# Substitutions in a minibinder against a DUF6318 protein

The target is a DUF6318 domain-containing protein from Auritidibacter: MKAAALYWWDAYNYMSESGDTALLEEISTESCEYCQGQMDSLIRHYEEGAWSDNSGTEPEIYNVLHFDPDSGQGEVDVSVTQQENHTYDSNGEIIPGRGVEDYQRTGHKMDLAFDESEEIWQIVQIWYYSGGVAE

The starting binder has 94 residues: MKKVKELSAKAYFKLPENPNNYQILSDGKLLEDGTFEGKVEKARAEIGYKDENGGFHVVEVSKSLDEDLTLEEVKEILKKLYDYLYEKYIKPLQ

In silico complex, binder last:
């Protein structure tokens, strides 16, 4: 369970660097609207000729809210740290409001379900904590 | 300020008889018969919602607990925490 939650962000980083959603699609359910929205947004950026100097995200599990292997359900809190990065248009100009200007740490609740047919944990939904990372 | 187009609330109560959107957090575990093994450290309620721009948000409130509370007393505290979140975040959107 925990490994799948952390891997999702690795797959997200790969998608951001390459434009390839395949890894993220494998571990995200179709019902994960957050996941689908991120892939759609990235595809749109690549279609517009945009690109990013994204140095990657660094995830850390800071709470396990629920883990029930019998029902195949899990919920974890993950903090995501991002260093300064920018998104550029096709002319090489920085797109305002896209990227991280300095340093950012955000909190996410990740909902997971175990897929018995594939024998993997998949992300079912991600929620952003409006109050930031709880300490 | 902006109206929420969709509202989502998830039930995180692990006991089958209580579908409310809250969760008991502890260093123990919930057993299959609904009893709890370990100490109850914290009552936590949360509400998830989708804003009008499609953002997925969660808000929570927690209270540290005295280990002498019964499970039923913890459930009552959880209900109060959930009601607080509902009044603050859900009811204004109705």
């Amino acid at each position: 369970m925990k490994a799948a939650a952390l891997y999702w962000w690795d797959a997200y980083n790969y998608m951001s660097e390459s434009g390839d959603t395949a890894l993220l699609e494998e571990i995200s359910t179709e019902s994960c609207e957050y996941c689908q929205g991120q892939m759609d947004s990235l595809i749109r950026h690549y279609e517009e000729g945009a690109w990013s100097d994204n140095s990657g995200t660094e995830p850390e599990i800071y709470n396990v809210l629920h883990f029930d292997p019998d029902s195949g359900q899990g919920e974890v809190d993950v903090s995501v740290t991002q260093q300064e990065n920018h998104t550029y248009d096709s002319n090489g100009e920085i797109i305002p409001g896209r990227g991280v200007e300095d340093y950012q740490r955000t909190g996410h609740k990740m909902d997971l379900a175990f897929d018995e047919s594939e024998e993997i944990w998949q992300i079912v939904q991600i929620w952003y904590y409006s109050g930031g990372v709880a300490e | 300020m902006k109206k929420v187009k969709e509202l989502s609330a998830k039930a995180y109560f692990k006991l089958p008889e209580n579908p409310n959107n809250y969760q008991i957090l502890s260093d123990g575990k919930l057993l299959e018969d609904g009893t709890f093994e370990g100490k109850v450290e914290k009552a936590r309620a949360e509400i998830g919602y989708k804003d009008e721009n499609g953002g997925f948000h969660v808000v929570e409130v927690s209270k540290s607990l005295d280990e002498d509370l019964t499970l039923e007393e913890v459930k009552e505290i959880l209900k109060k925490l959930y009601d607080y979140l509902y009044e603050k975040y859900i009811k204004p959107l109705q």

The site lies mainly on the target's strands. Binder Phe56 and Val58, in the third strand, form backbone hydrogen bonds with target Tyr128 and rest their side chains against target Trp127. From the second strand, binder Arg44, Glu46 and Lys50 reach target Tyr129, Lys109 and Glu33, respectively. All structures and outcomes here are computed predictions, not measurements.

Each variant makes its substitutions in the incumbent, the best binder so far.

## Leu25Lys and Tyr49Ser

Is Leu25Lys with Tyr49Ser a gain or a loss for binding?

A predicted loss, so the starting design stays. Binder Leu25 sits in a loop without lasting target contact, while Tyr49, in the second strand, grazes target Trp127 and Ser130. The variant cannot be placed reliably on the target. Such faint contacts explain little, though serine may support the strand less well than tyrosine.

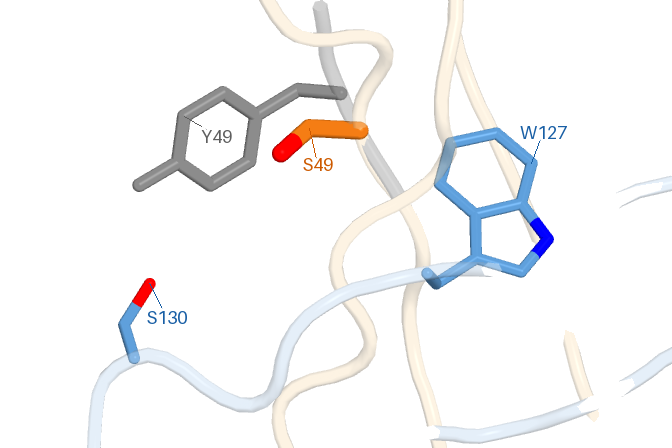
Tyr49Ser overlaid on the earlier pose, with the old side chain gray, the new one orange, and target Trp127 and Ser130 blue. Only one of the repeated predictions is pictured each time, with dashes for its possible hydrogen bonds; only those that persist from model to model count as bonds in the text.

## Gly48Leu and Tyr84Lys

How do Gly48Leu and Tyr84Lys affect the bound state?

It is predicted to be stabilised, and both carry forward. In the binder's second strand, Gly48 hardly reaches target Trp127, whereas leucine packs against its ring. Helix position 84 makes no lasting contact with either side chain. Covering the tryptophan plausibly helps, but the substitutions come together and the binder also shifts. Its Lys29 gains a salt bridge to target Asp68, its His57 and Tyr89 settle against target Ser130 and Gly131, and its Glu46 stops packing against target Lys109.

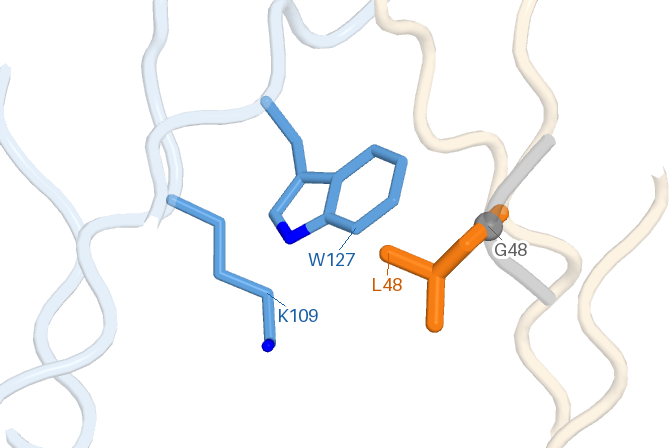
Gly48Leu beside target Lys109 and Trp127.

## Phe56Leu and Glu60Leu

Would Phe56Leu with Glu60Leu make this binder worse or better?

Far worse in the prediction, with no dependable bound arrangement. In the incumbent's third strand, Phe56 lies against target Glu33, Tyr34 and Trp127, while Glu60 meets target Tyr129 and shares a backbone hydrogen bond with target Gly131. Leucine may fill the aromatic ring's space poorly or be too greasy for position 60; either could be responsible.

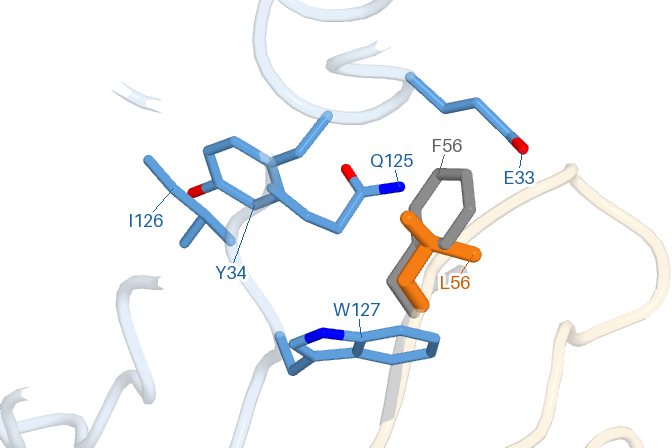
Phe56Leu among target Glu33, Tyr34, Gln125 and Trp127.

## Val59Leu and Ser62Leu

If I introduce Val59Leu and Ser62Leu, does binding go down?

Yes, predicted binding drops sharply. Along the binder's third strand, Val59 rests on target Gly131 and Ser62 just brushes target Glu135. The variant has no trustworthy placement from which to read new contacts. Valine's compact, branched shape may suit the strand better than leucine, though added bulk at position 62 could also matter.

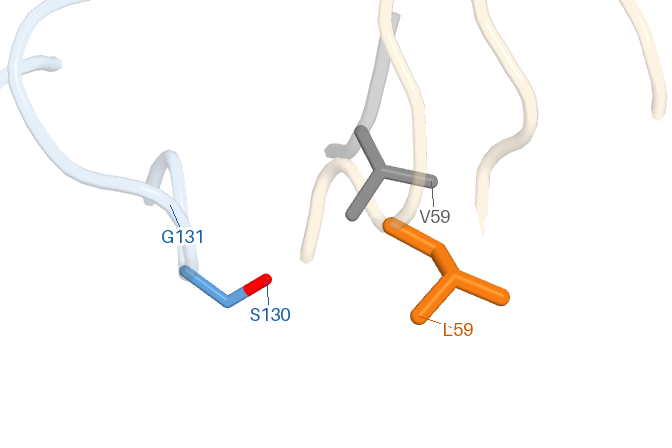
Val59Leu near target Ser130 and Gly131.

## Lys50Tyr and Glu60Ser

Are Lys50Tyr and Glu60Ser likely to hurt the interaction?

Yes, they are expected to hurt it badly, leaving the binder's position uncertain. Tyrosine cannot replace the salt bridge from binder Lys50 to target Glu33, and serine offers less surface than binder Glu60 to lay against target Tyr129. Both losses are plausible causes, and this variant does not separate them.

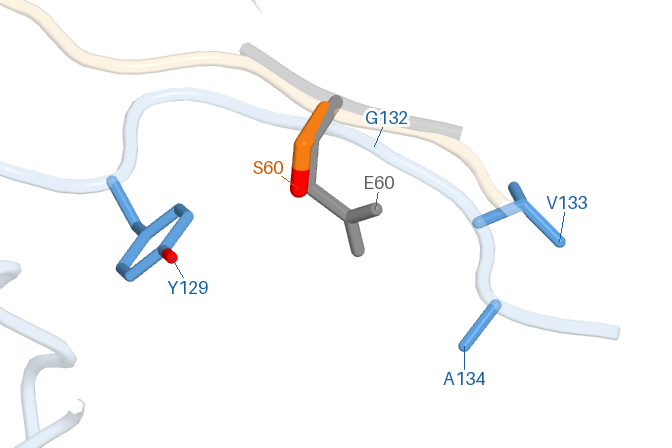
Glu60Ser overlaid on the earlier pose, with target Tyr129, Val133 and Ala134.

## Glu46Asp and Val58Ile

Do Glu46Asp and Val58Ile amount to a gain or a loss?

A large predicted loss, with no convincing complex. Binder Val58 fits against target Lys109, Trp127 and Tyr129 while its backbone pairs with target Tyr128 and Ser130. Even one extra carbon might disturb so enclosed a position. Binder Glu46 lies near the like charge of target Glu75, and aspartate keeps that charge on a shorter reach. Chemically conservative substitutions need not be harmless.

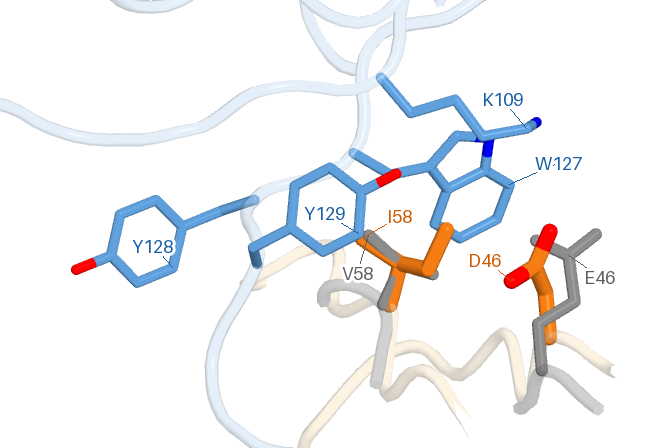
Val58Ile and Glu46Asp with target Lys109, Trp127, Tyr128 and Tyr129.

## His57Phe and Lys63Tyr

What do His57Phe and Lys63Tyr do to the bound state?

The modelled state is strongly destabilised, and its geometry becomes unreliable. In the binder's third strand, His57 both touches and hydrogen-bonds to target Ser130, while Lys63 only skims target Glu135. Phenylalanine retains a ring but lacks histidine's nitrogens, so losing that polar contact may contribute.

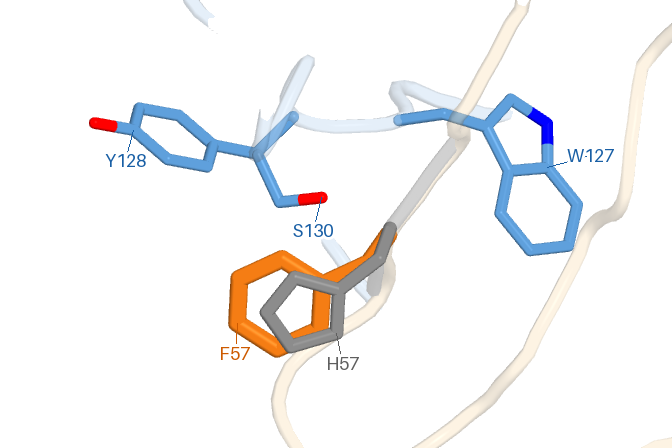
His57Phe beside target Trp127, Tyr128 and Ser130.

## Gly28Gln and Leu48Lys

Would the binder be better or worse with Gly28Gln and Leu48Lys?

Neither, by prediction, so the incumbent stays. Binder Lys48 still lies against target Trp127, presumably using its hydrocarbon stem. It adds a salt bridge to target Asp111 but also presses against the like-charged target Lys109, and these effects may cancel. In the binder's loop, Gln28 loses glycine's faint touch on target His66. Nearby, binder Ile24 gains contact with that histidine, while binder Asp27 loses its hydrogen bond to it.

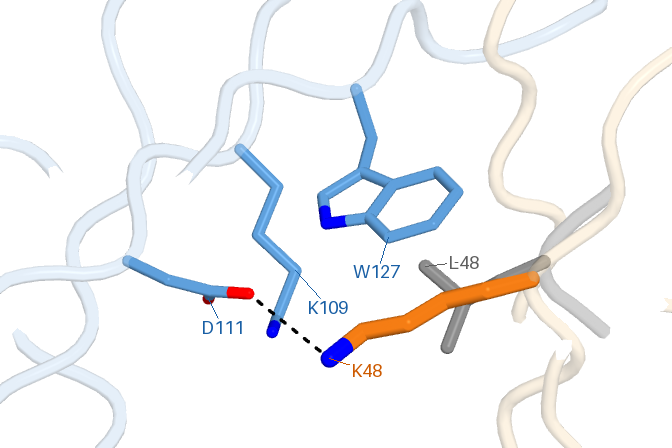
Leu48Lys among target Lys109, Asp111 and Trp127.

## Ser62Asn and Lys63Tyr

Does binding fall if I introduce Ser62Asn and Lys63Tyr?

No, predicted binding holds about steady, and neither is kept. Both binder positions give up marginal contact with target Glu135. Binder Asp27 and Lys29 also lose their links to target His66 and Asp68, apparently at little cost. Since Lys63Tyr is tolerated here, His57Phe becomes the likelier cause of that earlier pair's loss.

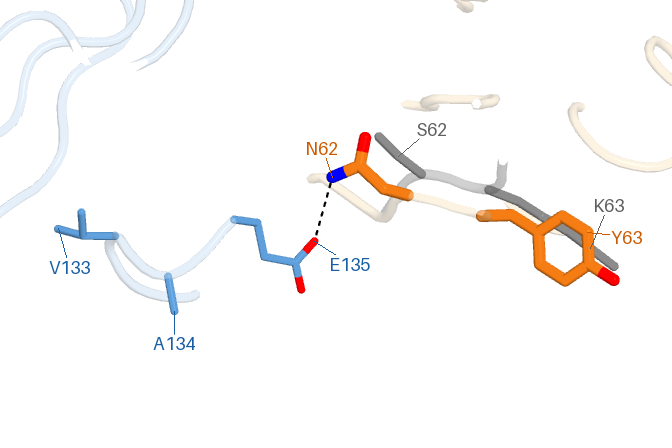
Ser62Asn and Lys63Tyr near target Val133, Ala134 and Glu135.

## Arg44Gln and Glu46Tyr

Should I expect Arg44Gln and Glu46Tyr to harm the interaction?

Yes, it is predicted to weaken. Binder Arg44 lies across target Leu65 and hydrogen-bonds to target Tyr129, and the shorter glutamine does neither. Binder Tyr46 removes a negative charge near target Glu75 but finds no stable partner, and the binder shifts. Losing arginine's reach may outweigh any relief from repulsion.

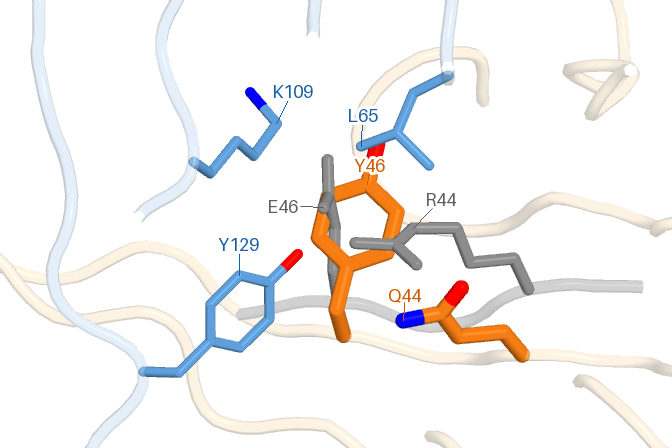
Arg44Gln and Glu46Tyr with target Leu65, Lys109 and Tyr129.

## Phe56Lys and Val59Ser

Is Phe56Lys with Val59Ser a gain or a loss?

A computed loss. Binder Lys56 keeps the backbone bond to target Tyr128, still meets target Trp127 and adds a salt bridge to target Glu33, but it loses phenylalanine's contact with target Tyr34. Binder Ser59 gives up valine's packing on target Gly131 and only grazes target Ser130. The new charge pair seemingly cannot repay the packing lost across both positions.

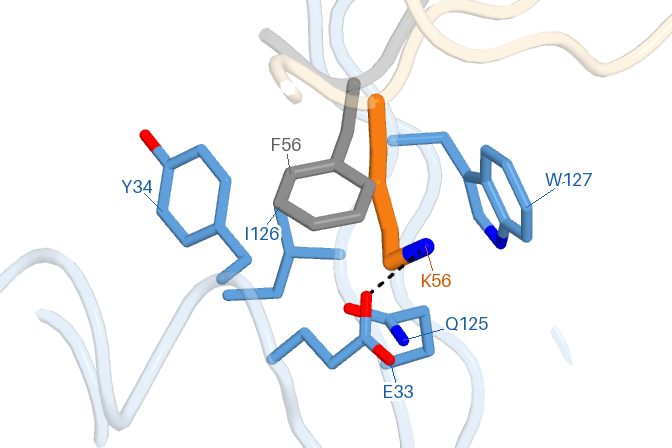
Phe56Lys among target Glu33, Tyr34, Gln125 and Trp127.

## Leu48Ile and Val59Tyr

How does the bound state respond to Leu48Ile and Val59Tyr?

It is predicted to be greatly destabilised, with no credible placement. Isoleucine branches closer to the backbone, which could alter how binder position 48 covers target Trp127. Tyrosine puts a large ring where binder Val59 sits close to target Gly131. All three variants replacing Val59 fare worse, which casts suspicion there, although each carries a second substitution.

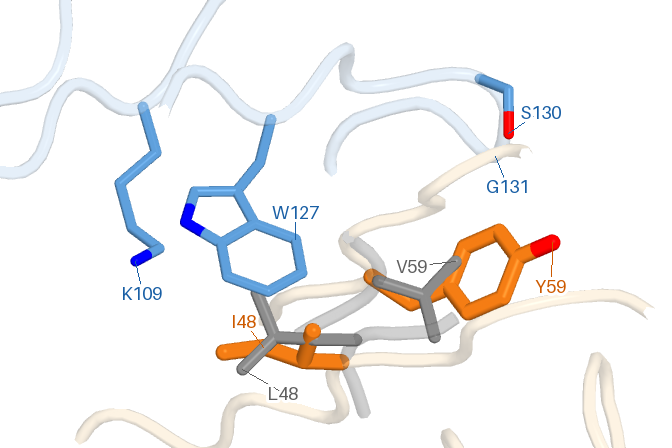
Leu48Ile and Val59Tyr with target Lys109, Trp127, Ser130 and Gly131.

## Ile24Pro and Val61Gly

Would Ile24Pro and Val61Gly make binding worse or better?

Better, as modelled, and both join the incumbent. In the binder's loop, Pro24 rests against target His66, where isoleucine has no lasting contact. In the third strand, Gly61 surrenders most of valine's contact with target Val133. Binder Tyr12 trades target Trp127 for target Leu65 and a hydrogen bond to target Glu75, and binder Asn21 meets target Val64, although binder Asp27 and Lys29 lose their polar links. Proline's rigidity may favour this arrangement, but glycine's flexibility could contribute too.

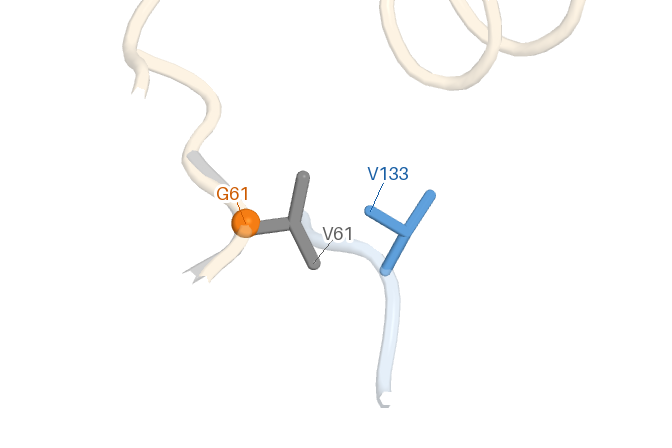
Val61Gly beside target Val133.

## Lys10Tyr and Gly61Tyr

If I add Lys10Tyr and Gly61Tyr, does binding go down?

Yes, it is predicted to drop. Lys10, in the binder's first strand, forms a salt bridge with target Glu75 despite lying near target Lys109, and binder Gly61 skims target Val133. Neither tyrosine makes a lasting contact. Binder Tyr12 loses its hydrogen bond to target Glu75, and binder Glu60 its backbone bonds to target Gly131 and Val133, so the damage may arise in either region.

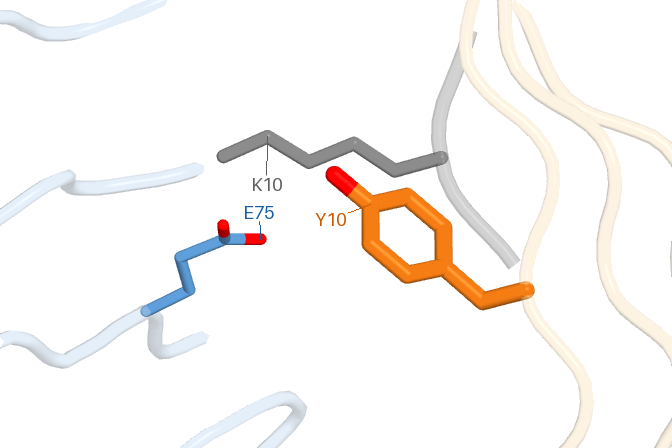
Lys10Tyr near target Glu75, with the old binder overlaid on the new pose.

## Arg44Tyr and Leu81Lys

Is the interaction likely to suffer from Arg44Tyr and Leu81Lys?

Yes, severely in the prediction, which yields no reliable complex. Tyrosine lacks the charge and flexible length of binder Arg44, which spans target Leu65 and Tyr129. Leu81, in the binder's helix, scarcely reaches target Glu135, though a lysine there might unsettle the binder's own fold. Both variants replacing Arg44 lose ground, suggesting that it matters without proving it.

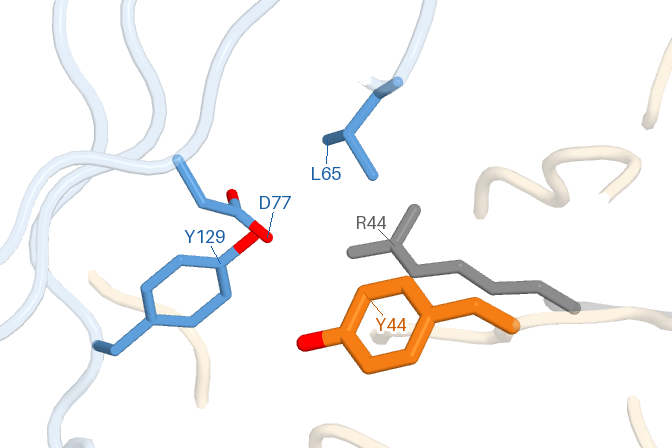
Arg44Tyr among target Leu65, Asp77 and Tyr129.

## Pro16Lys and Glu60Asn

Are Pro16Lys and Glu60Asn a gain or a loss for binding?

A predicted gain, and both are kept. Binder loop position 16 has no lasting target contact before or after. Binder Asn60 stays against target Tyr129 and adds target Ala134, while losing the backbone bonds to target Gly131 and Val133. Binder Arg44 gains a salt bridge to target Asp77, and binder Glu46 hydrogen-bonds to target Tyr129, though it now lies near that same aspartate. A neutral amide may offer a balance of size and polarity that leucine and serine lack, but its effect is not isolated.

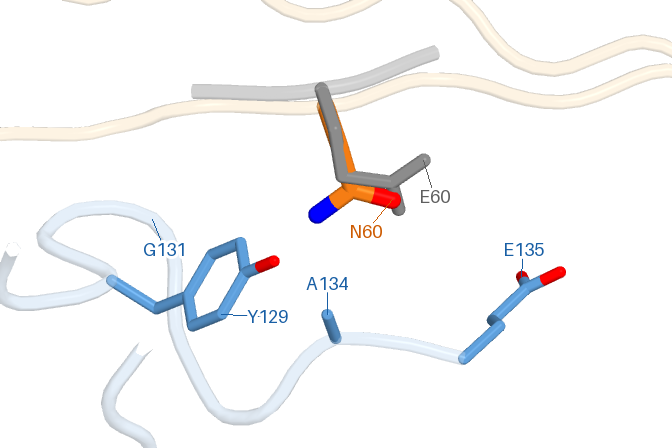
Glu60Asn with target Tyr129, Gly131, Ala134 and Glu135.

## The resulting design and the target's preferences

The best design carries Pro16Lys, Ile24Pro, Gly48Leu, Glu60Asn, Val61Gly and Tyr84Lys, and ranks far above the start with a confidently predicted interface: MKKVKELSAKAYFKLKENPNNYQPLSDGKLLEDGTFEGKVEKARAEILYKDENGGFHVVNGSKSLDEDLTLEEVKEILKKLYDKLYEKYIKPLQ

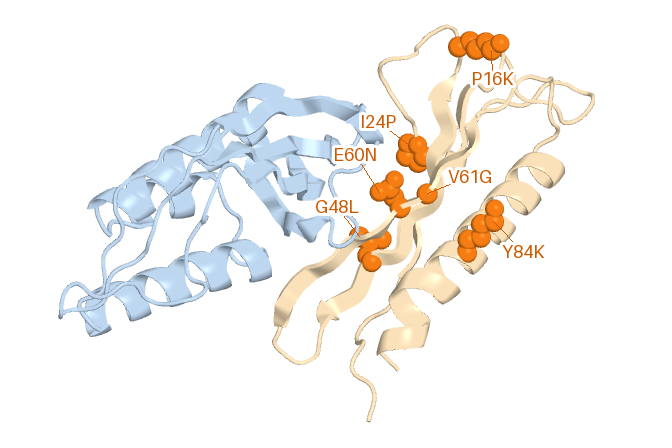
The whole final complex, with the target pale blue, the binder pale orange and side chains that differ from the start as orange spheres.

The predictions favour a binder strand that pairs with the backbone of target Tyr128 and Ser130, carrying an aromatic ring at binder position 56 and a compact valine at 58. These cover target Trp127 together with position 48, where leucine serves and lysine appears tolerated.

Around that core, they favour positive binder residues facing target acids: Lys10 to Glu75, Arg44 to Asp77 and Lys50 to Glu33. The best design also sets its Glu46 against target Lys109 and Tyr129, its His57 against target Ser130, its Pro24 against target His66 and its Asn60 between target Tyr129 and Ala134.

They disfavour extra bulk at binder positions 58 and 59, loss of the ring at 56, a nonpolar ring at 57, and tyrosine in place of those positive residues. Because every variant changes two positions, each of these preferences remains an inference.